Designing a minibinder for a Flavobacteriales PsbP C-terminal domain-containing protein

The target is a PsbP C-terminal domain-containing protein from Flavobacteriales.

Target sequence: MKKITIVFAVVFAQMFFGQRKMLALEINWPEEYEWEVVDKLDKDSIYVRKIIPKGENEKNPSITCQALAIKPPDIYKADFAIKKLKGLPEELTEELPPIKTTVLEKKEESDGFWELFKIENKYHYDYRQDIFQIYSELIYIRQKGNIIYRIYVLVKEKSLSEEFVKKWSKVFKESRLVNE

Starting binder: MNFVELLSKYMAKGEPFTKEQRRELFEALKKVTMTGTKEEKERALDAVVKALISDAPEDFGFLQFLLENVLDALRD

This is the structural model for those sequences.
Amino acid sequence: MKKITIVFAVVFAQMFFGQRKMLALEINWPEEYEWEVVDKLDKDSIYVRKIIPKGENEKNPSITCQALAIKPPDIYKADFAIKKLKGLPEELTEELPPIKTTVLEKKEESDGFWELFKIENKYHYDYRQDIFQIYSELIYIRQKGNIIYRIYVLVKEKSLSEEFVKKWSKVFKESRLVNE
Amino acid sequence: MNFVELLSKYMAKGEPFTKEQRRELFEALKKVTMTGTKEEKERALDAVVKALISDAPEDFGFLQFLLENVLDALRD
Repeated sequence: MKKITIVFAVVFAQMFFGQRKMLALEINWPEEYEWEVVDKLDKDSIYVRKIIPKGENEKNPSITCQALAIKPPDIYKADFAIKKLKGLPEELTEELPPIKTTVLEKKEESDGFWELFKIENKYHYDYRQDIFQIYSELIYIRQKGNIIYRIYVLVKEKSLSEEFVKKWSKVFKESRLVNE
Repeated sequence: MNFVELLSKYMAKGEPFTKEQRRELFEALKKVTMTGTKEEKERALDAVVKALISDAPEDFGFLQFLLENVLDALRD
């Protein structure tokens, strides 16, 4: 039996002009997973979705994908907005291990740009255990007009294999902007 | 000073957070995530979102880290 699961992209509802309701980045999430949405945030200028494989423990998933869309108040500073949304690692305490960030690819387009990078040996705080856990993530940032998208896949590994990076890079780069 | 008040104070300066300020904010957030009521967690979420969508958040990476922590706490 073949199971096909398609998880649709992050969608903004635009209320300013009535008829321009939706701005979305459609992502064809890999079909080897059946995805479940575990976090949602819908605010006027920020939209967040987090997905994990269905049936996994939400507190300790094997793989996590997240899509963030943000509408900054100033629409003209693409380079500045991308710098902000890359979320460059910053030290929280002296005890945390060093984080490795690698820019993999970037491209400028007439109405925006995109960048693909990875962050390895990154820490996430587990408030339940009051500890930091080590993760690595591949991040795709894309600007179109006044909206910036930050999409990532995160795994509990100190680094990302070349095969993982190649696979997920293709997934993100094949994503499509719709309704704008 | 609670997390929301501290974040508002440091955001108002318009400068990148110092390492000590990030430590203070993180420790204050831990109190909210570990022992806060749902309402306290929701106020923390609103404060972080407001900071993230501000005109020039110099500390987006740190603010996104805070966002992820408070969303995790609200999910539970």

Every structure and outcome here is a computer prediction, and no binding is measured.

What comes of mutating the binder from L to V at position 52 and G to D at position 61? The pair scores above the starting design and becomes the incumbent, the design to beat. In helix 3, binder L52 only grazes target I46 and I70, whereas V52 makes a backbone hydrogen bond to target K84. In helix 4, D61 adds a salt bridge to target K122, though it also lies near the like-charged target E137. Either mutation could account for the gain.

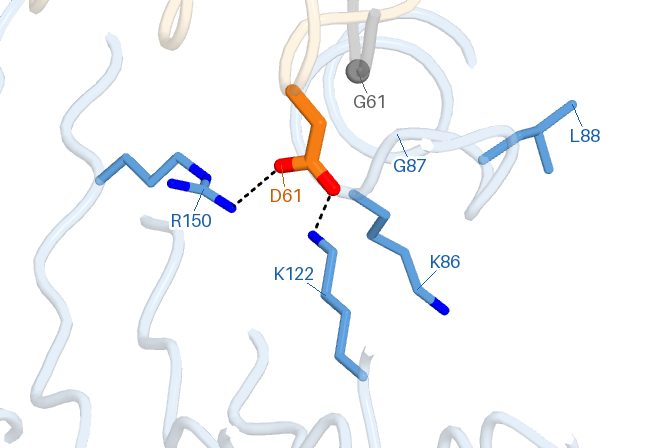
G to D at position 61 near target K122 and R150, with the old side chain gray, the new one orange and target residues blue. Only one of the repeated predictions is pictured each time, with dashes for its possible hydrogen bonds; the description keeps to bonds found in a majority of the models.

How does the binder fare with V to F at position 49, D to I at position 55 and Q to L at position 64? It scores below the incumbent. No reliable binding arrangement emerges. A ring may crowd target I46, which valine touches, and leucine cannot make glutamine's hydrogen bonds to target Q66 and R150. Isoleucine removes a charge near target D74, but the three effects cannot be separated.

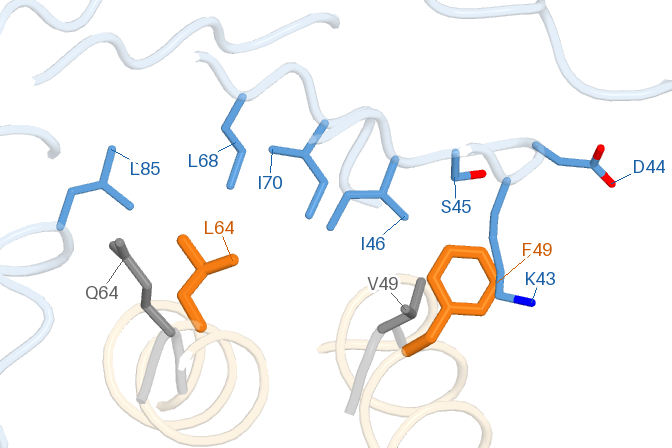
V to F at position 49 and Q to L at position 64, with target I46, L68 and I70.

What about T to V at position 33, in helix 2? This is inferior by the score. Valine, with a methyl in place of the hydroxyl, rests against target Y127 more fully than threonine does. Elsewhere, however, binder D61 loses its salt bridge and binder Q64 its bond to target Q66, which may outweigh the local gain.

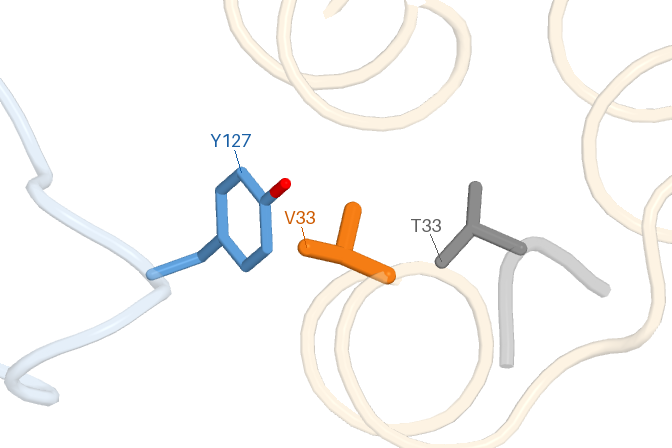
T to V at position 33 beside target Y127.

The next round combines F to Y at position 60, Q to E at position 64 and L to V at position 71. What follows? The variant scores far below the incumbent. Its placement is uncertain. These helix 4 mutations add a hydroxyl to a ring lying against target L68 and L85, put a charge on a hydrogen-bonding amide, and shorten a side chain touching target D39. Any could be responsible.

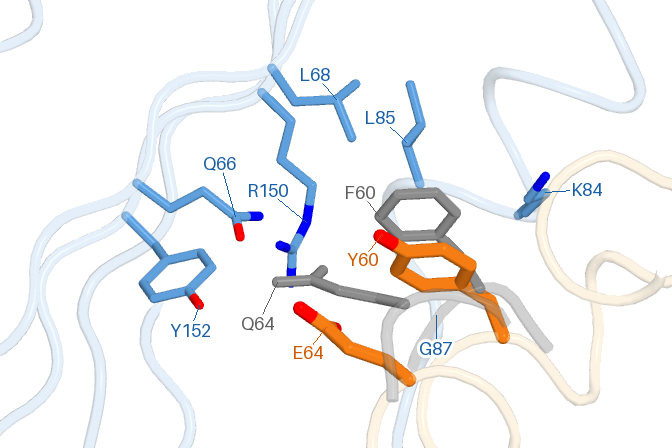
F to Y at position 60 and Q to E at position 64, with target Q66, L68, L85 and R150.

Does L to I at position 63 matter? It does, scoring below the incumbent. Leucine only brushes target K84, and isoleucine has no lasting target contact. Binder E68 also loses its hydrogen bond to target Q66, so branching nearer the backbone may unsettle helix 4.

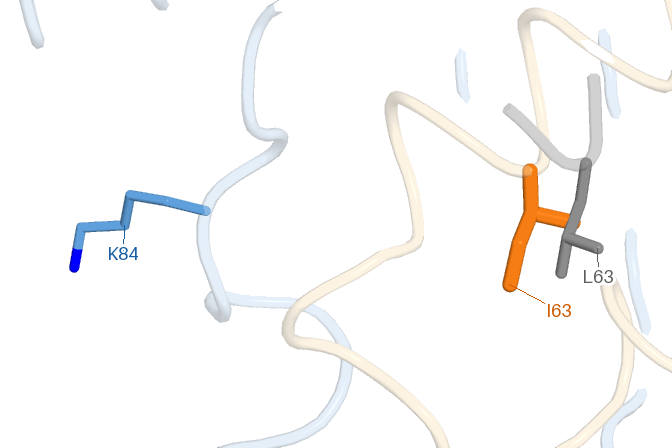
L to I at position 63 near target K84.

What happens with I to R at position 53, F to Q at position 65 and L to A at position 71? The result is far inferior by the score. The model cannot place this binder with confidence. The original side chains touch target S45 and I70, H124, and D39, respectively. All three mutations give up hydrophobic surface, a plausible shared cause.

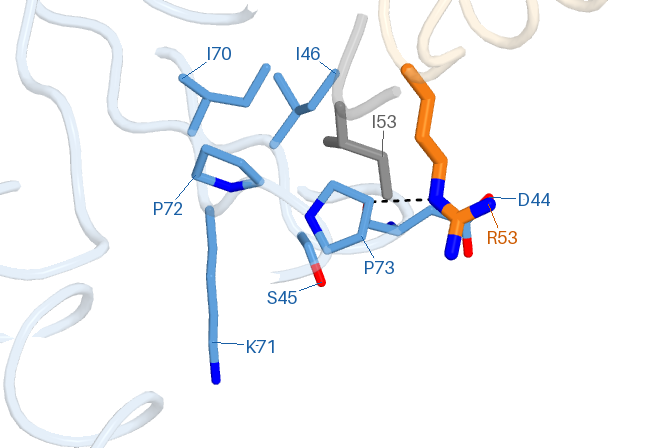
I to R at position 53, with target S45, I46 and I70.

How do K to F at position 19 and K to I at position 30 compare with the incumbent? Together they score below it. In helix 2, position 19 trades target E90 for L92, a reasonable partner for a ring, but I30 hardly reaches the target Y127 that the longer lysine lies against. The salt bridge from binder D46 to target K43 also goes. Neither mutation is tested alone.

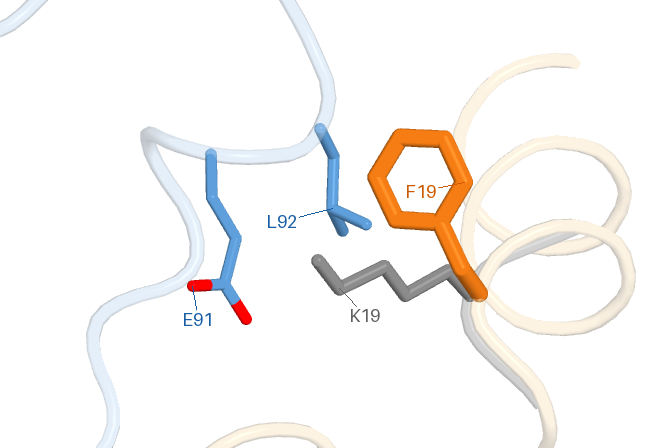
K to F at position 19 near target E91 and L92, with the old binder laid onto the new pose.

What is the effect of R to Y at position 22, E to N at position 68 and D to A at position 72? This set is superior by the score, and all three mutations are kept. Binder Y22 settles against target P89, where arginine only skims E90. Binder N68 keeps the hydrogen bond to target Q66 but drops the one to Y152, and A72 gives up a salt bridge to target R128. Meanwhile binder T33 and M34 engage target Y127. Removing acids near target D39 may help, but no single mutation can be credited.

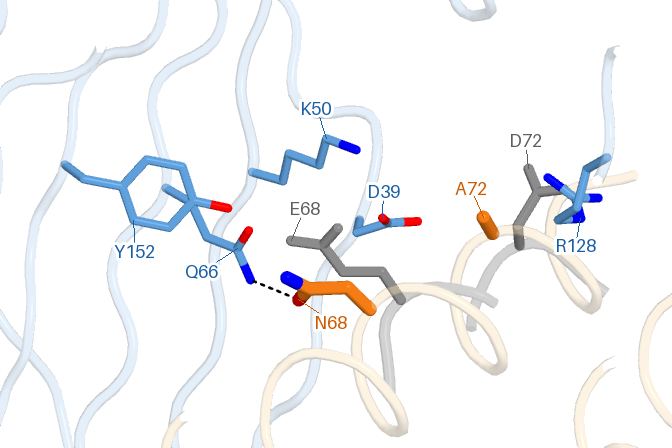
E to N at position 68 and D to A at position 72, with target D39, Q66, R128 and Y152.

Where do A to Q at position 73 and R to Y at position 75 leave the design? It scores far below the incumbent. No trustworthy complex is predicted. Binder A73 has little contact, but R75, at the end of helix 4, forms salt bridges with target D39 and E58. Tyrosine lacks the charge for these, making it the likelier, though unproven, cause.

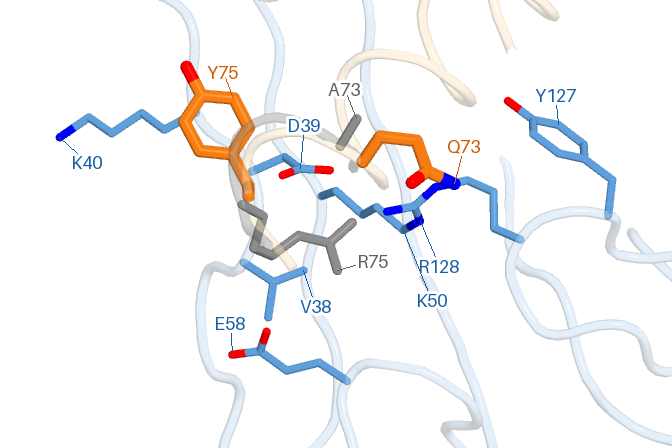
R to Y at position 75 and A to Q at position 73 near target D39, E58 and R128, with the variant laid onto the earlier design's pose.

What does A to P at position 56 do? It scores above the incumbent and is carried forward. In the loop before helix 4, alanine just brushes target K84 and proline makes no consistent contact. Proline restricts the backbone, so it may hold the loop in a useful shape. Elsewhere binder D55 gains contact with target I70, and binder F26 with target Y125.

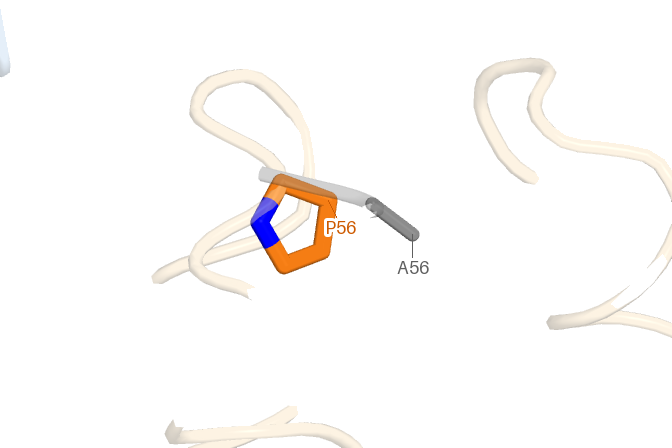
A to P at position 56, with no target residue close enough to draw.

How does a round of T to V at position 33, D to Q at position 59 and Q to T at position 64 turn out? It is far inferior by the score. Binder V33 still touches target Y127 but cannot make threonine's hydrogen bond to it. Binder T64 bonds to target R150 instead of Y152, and position 59 loses its faint contact with target K86. The whole binder shifts, so the blame is hard to assign.

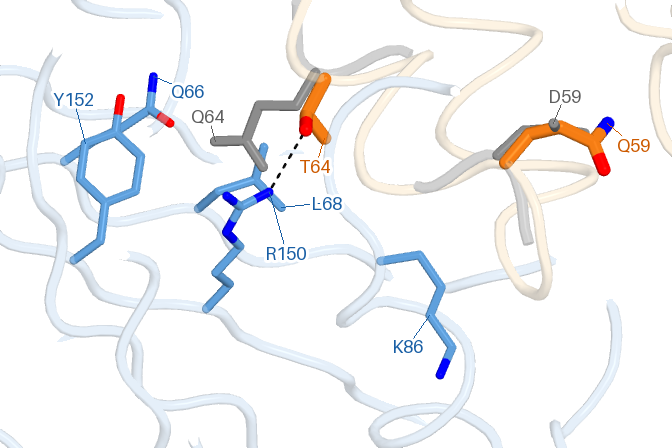
Q to T at position 64 and D to Q at position 59, with target K86, R150 and Y152.

And F to W at position 26, I to M at position 53 and R to F at position 75? This combination scores far below the incumbent. Its position on the target is unresolved. Binder F26 nestles among target P89, L92, Y125 and Y127, where tryptophan may not fit. Methionine reshapes the contact with target S45 and I46, and phenylalanine cannot pair with the acids that binder R75 reaches. None is isolated here.

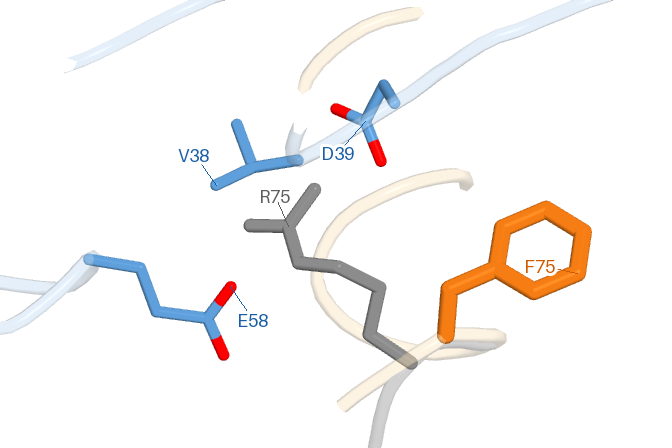
R to F at position 75 near target V38, D39 and E58, with the variant laid onto the earlier design's pose.

What results from L to I at position 71? The design is inferior by the score. Both side chains touch target D39, but isoleucine exchanges target L41 for V48. Since size and hydrophobicity are essentially unchanged, leucine's shape seems to matter.

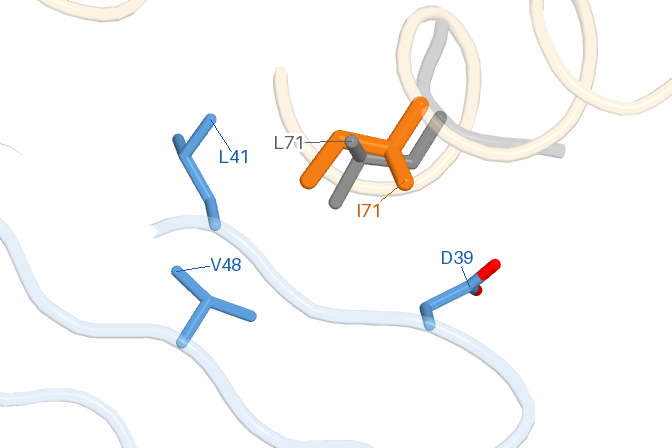
L to I at position 71, with target D39, L41 and V48.

How do V to D at position 49 and F to L at position 60 perform? They score far below the incumbent. The prediction yields no dependable arrangement. Aspartate brings a charge to the hydrophobic contact with target I46, while leucine offers less surface than the ring touching target I141. Either could be costly.

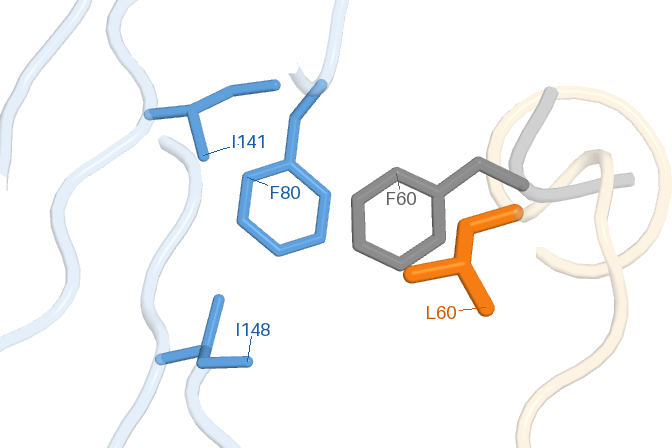
F to L at position 60 near target F80, I141 and I148, with the variant laid onto the earlier design's pose.

What does D to E at position 46 bring? It scores about level with the incumbent, which stays. Neither acid holds a target contact from this helix 3 position, so the extra length appears to matter little. Binder D61 loses its salt bridge to target K122 without an evident net cost.

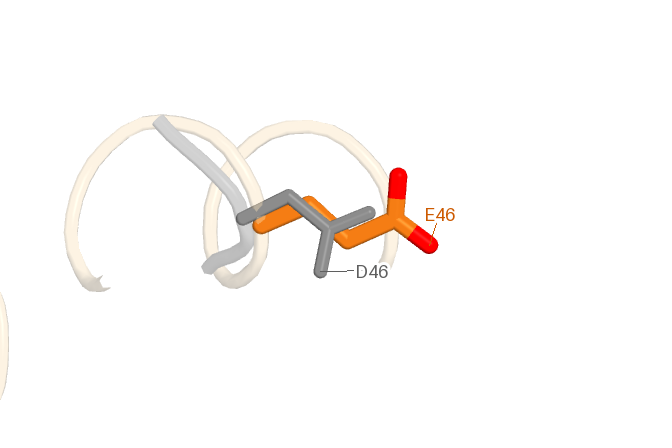
D to E at position 46, with no target residue near enough to show.

What is the outcome of I to F at position 53? By the score, it is far inferior. This mutation alone leaves the binder without a convincing placement. Isoleucine fits against target S45 and I46, and a rigid ring is probably too bulky there.

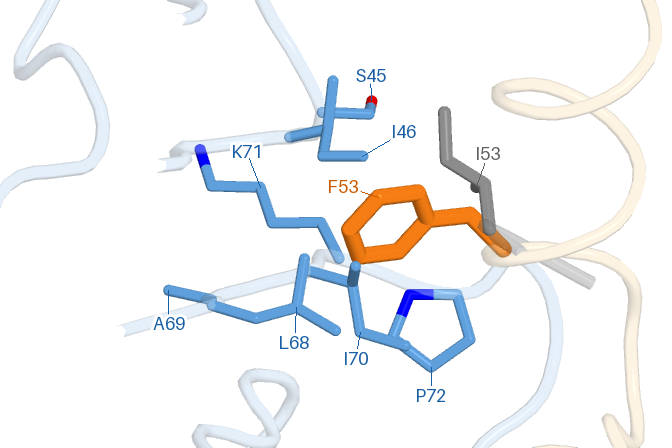
I to F at position 53 near target S45, I46 and I70, with the variant laid onto the earlier design's pose.

How does E to Y at position 58 work out? It scores below the incumbent. This binder loop residue goes from skimming target K83 and K86 to lying against target F80 and K84, with a backbone hydrogen bond to the latter. Yet binder Y22, F26 and D55 lose contacts, suggesting that the new fit costs others.

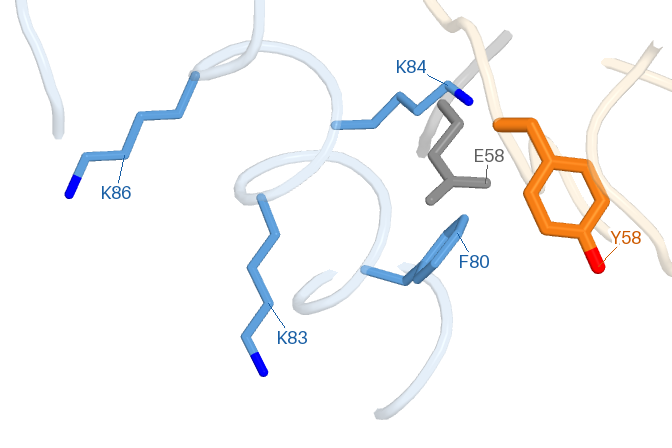
E to Y at position 58, with target F80, K83, K84 and K86.

What changes with I to T at position 53? The variant is inferior by the score. Threonine keeps target S45 but swaps I46 for I70. It is branched like isoleucine, yet smaller and more polar. Taken with phenylalanine's result, this suggests that the site prefers a medium-sized hydrophobic side chain.

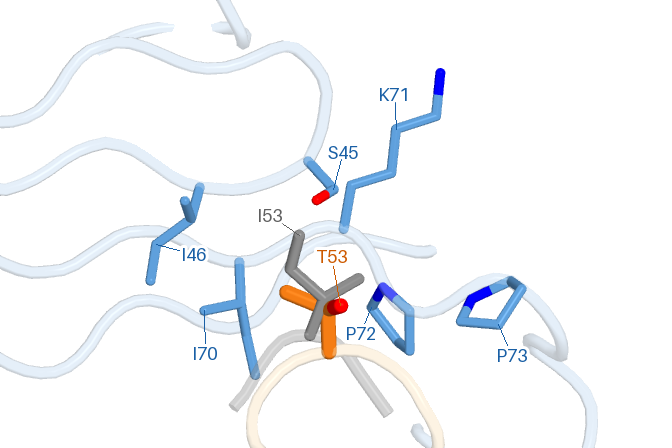
I to T at position 53, with target S45, I46 and I70.

The best design overall carries R to Y at position 22, L to V at position 52, A to P at position 56, G to D at position 61, E to N at position 68 and D to A at position 72. It scores far above the start, and its interface is predicted with confidence.

Final binder: MNFVELLSKYMAKGEPFTKEQYRELFEALKKVTMTGTKEEKERALDAVVKAVISDPPEDFDFLQFLLNNVLAALRD

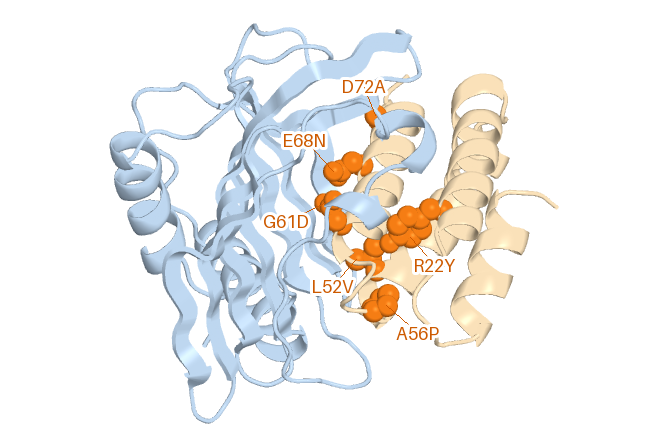
The whole final complex, with the target pale blue, the binder pale orange and side chains that differ from the start as orange spheres.

What, then, does this target want? The predictions favor a binder whose helix 2 meets target Y127 with F26, K30, M34 and a hydrogen-bonding T33. They favor compact hydrophobic side chains at binder positions 49, 52 and 53, against target I46 and L68, and proline at loop position 56. Along helix 4, the preferred design has hydrophobic F60, F65 and L71, the amides Q64 and N68 bonding to target Y152 and Q66, and a positive R75 for target D39 and E58.

Single mutations argue against a ring or threonine at binder position 53, valine at 33, tyrosine at 58 and isoleucine at 63 or 71. Replacing binder V49, F60, Q64 or R75 also looks risky, though that evidence comes only from combined mutations.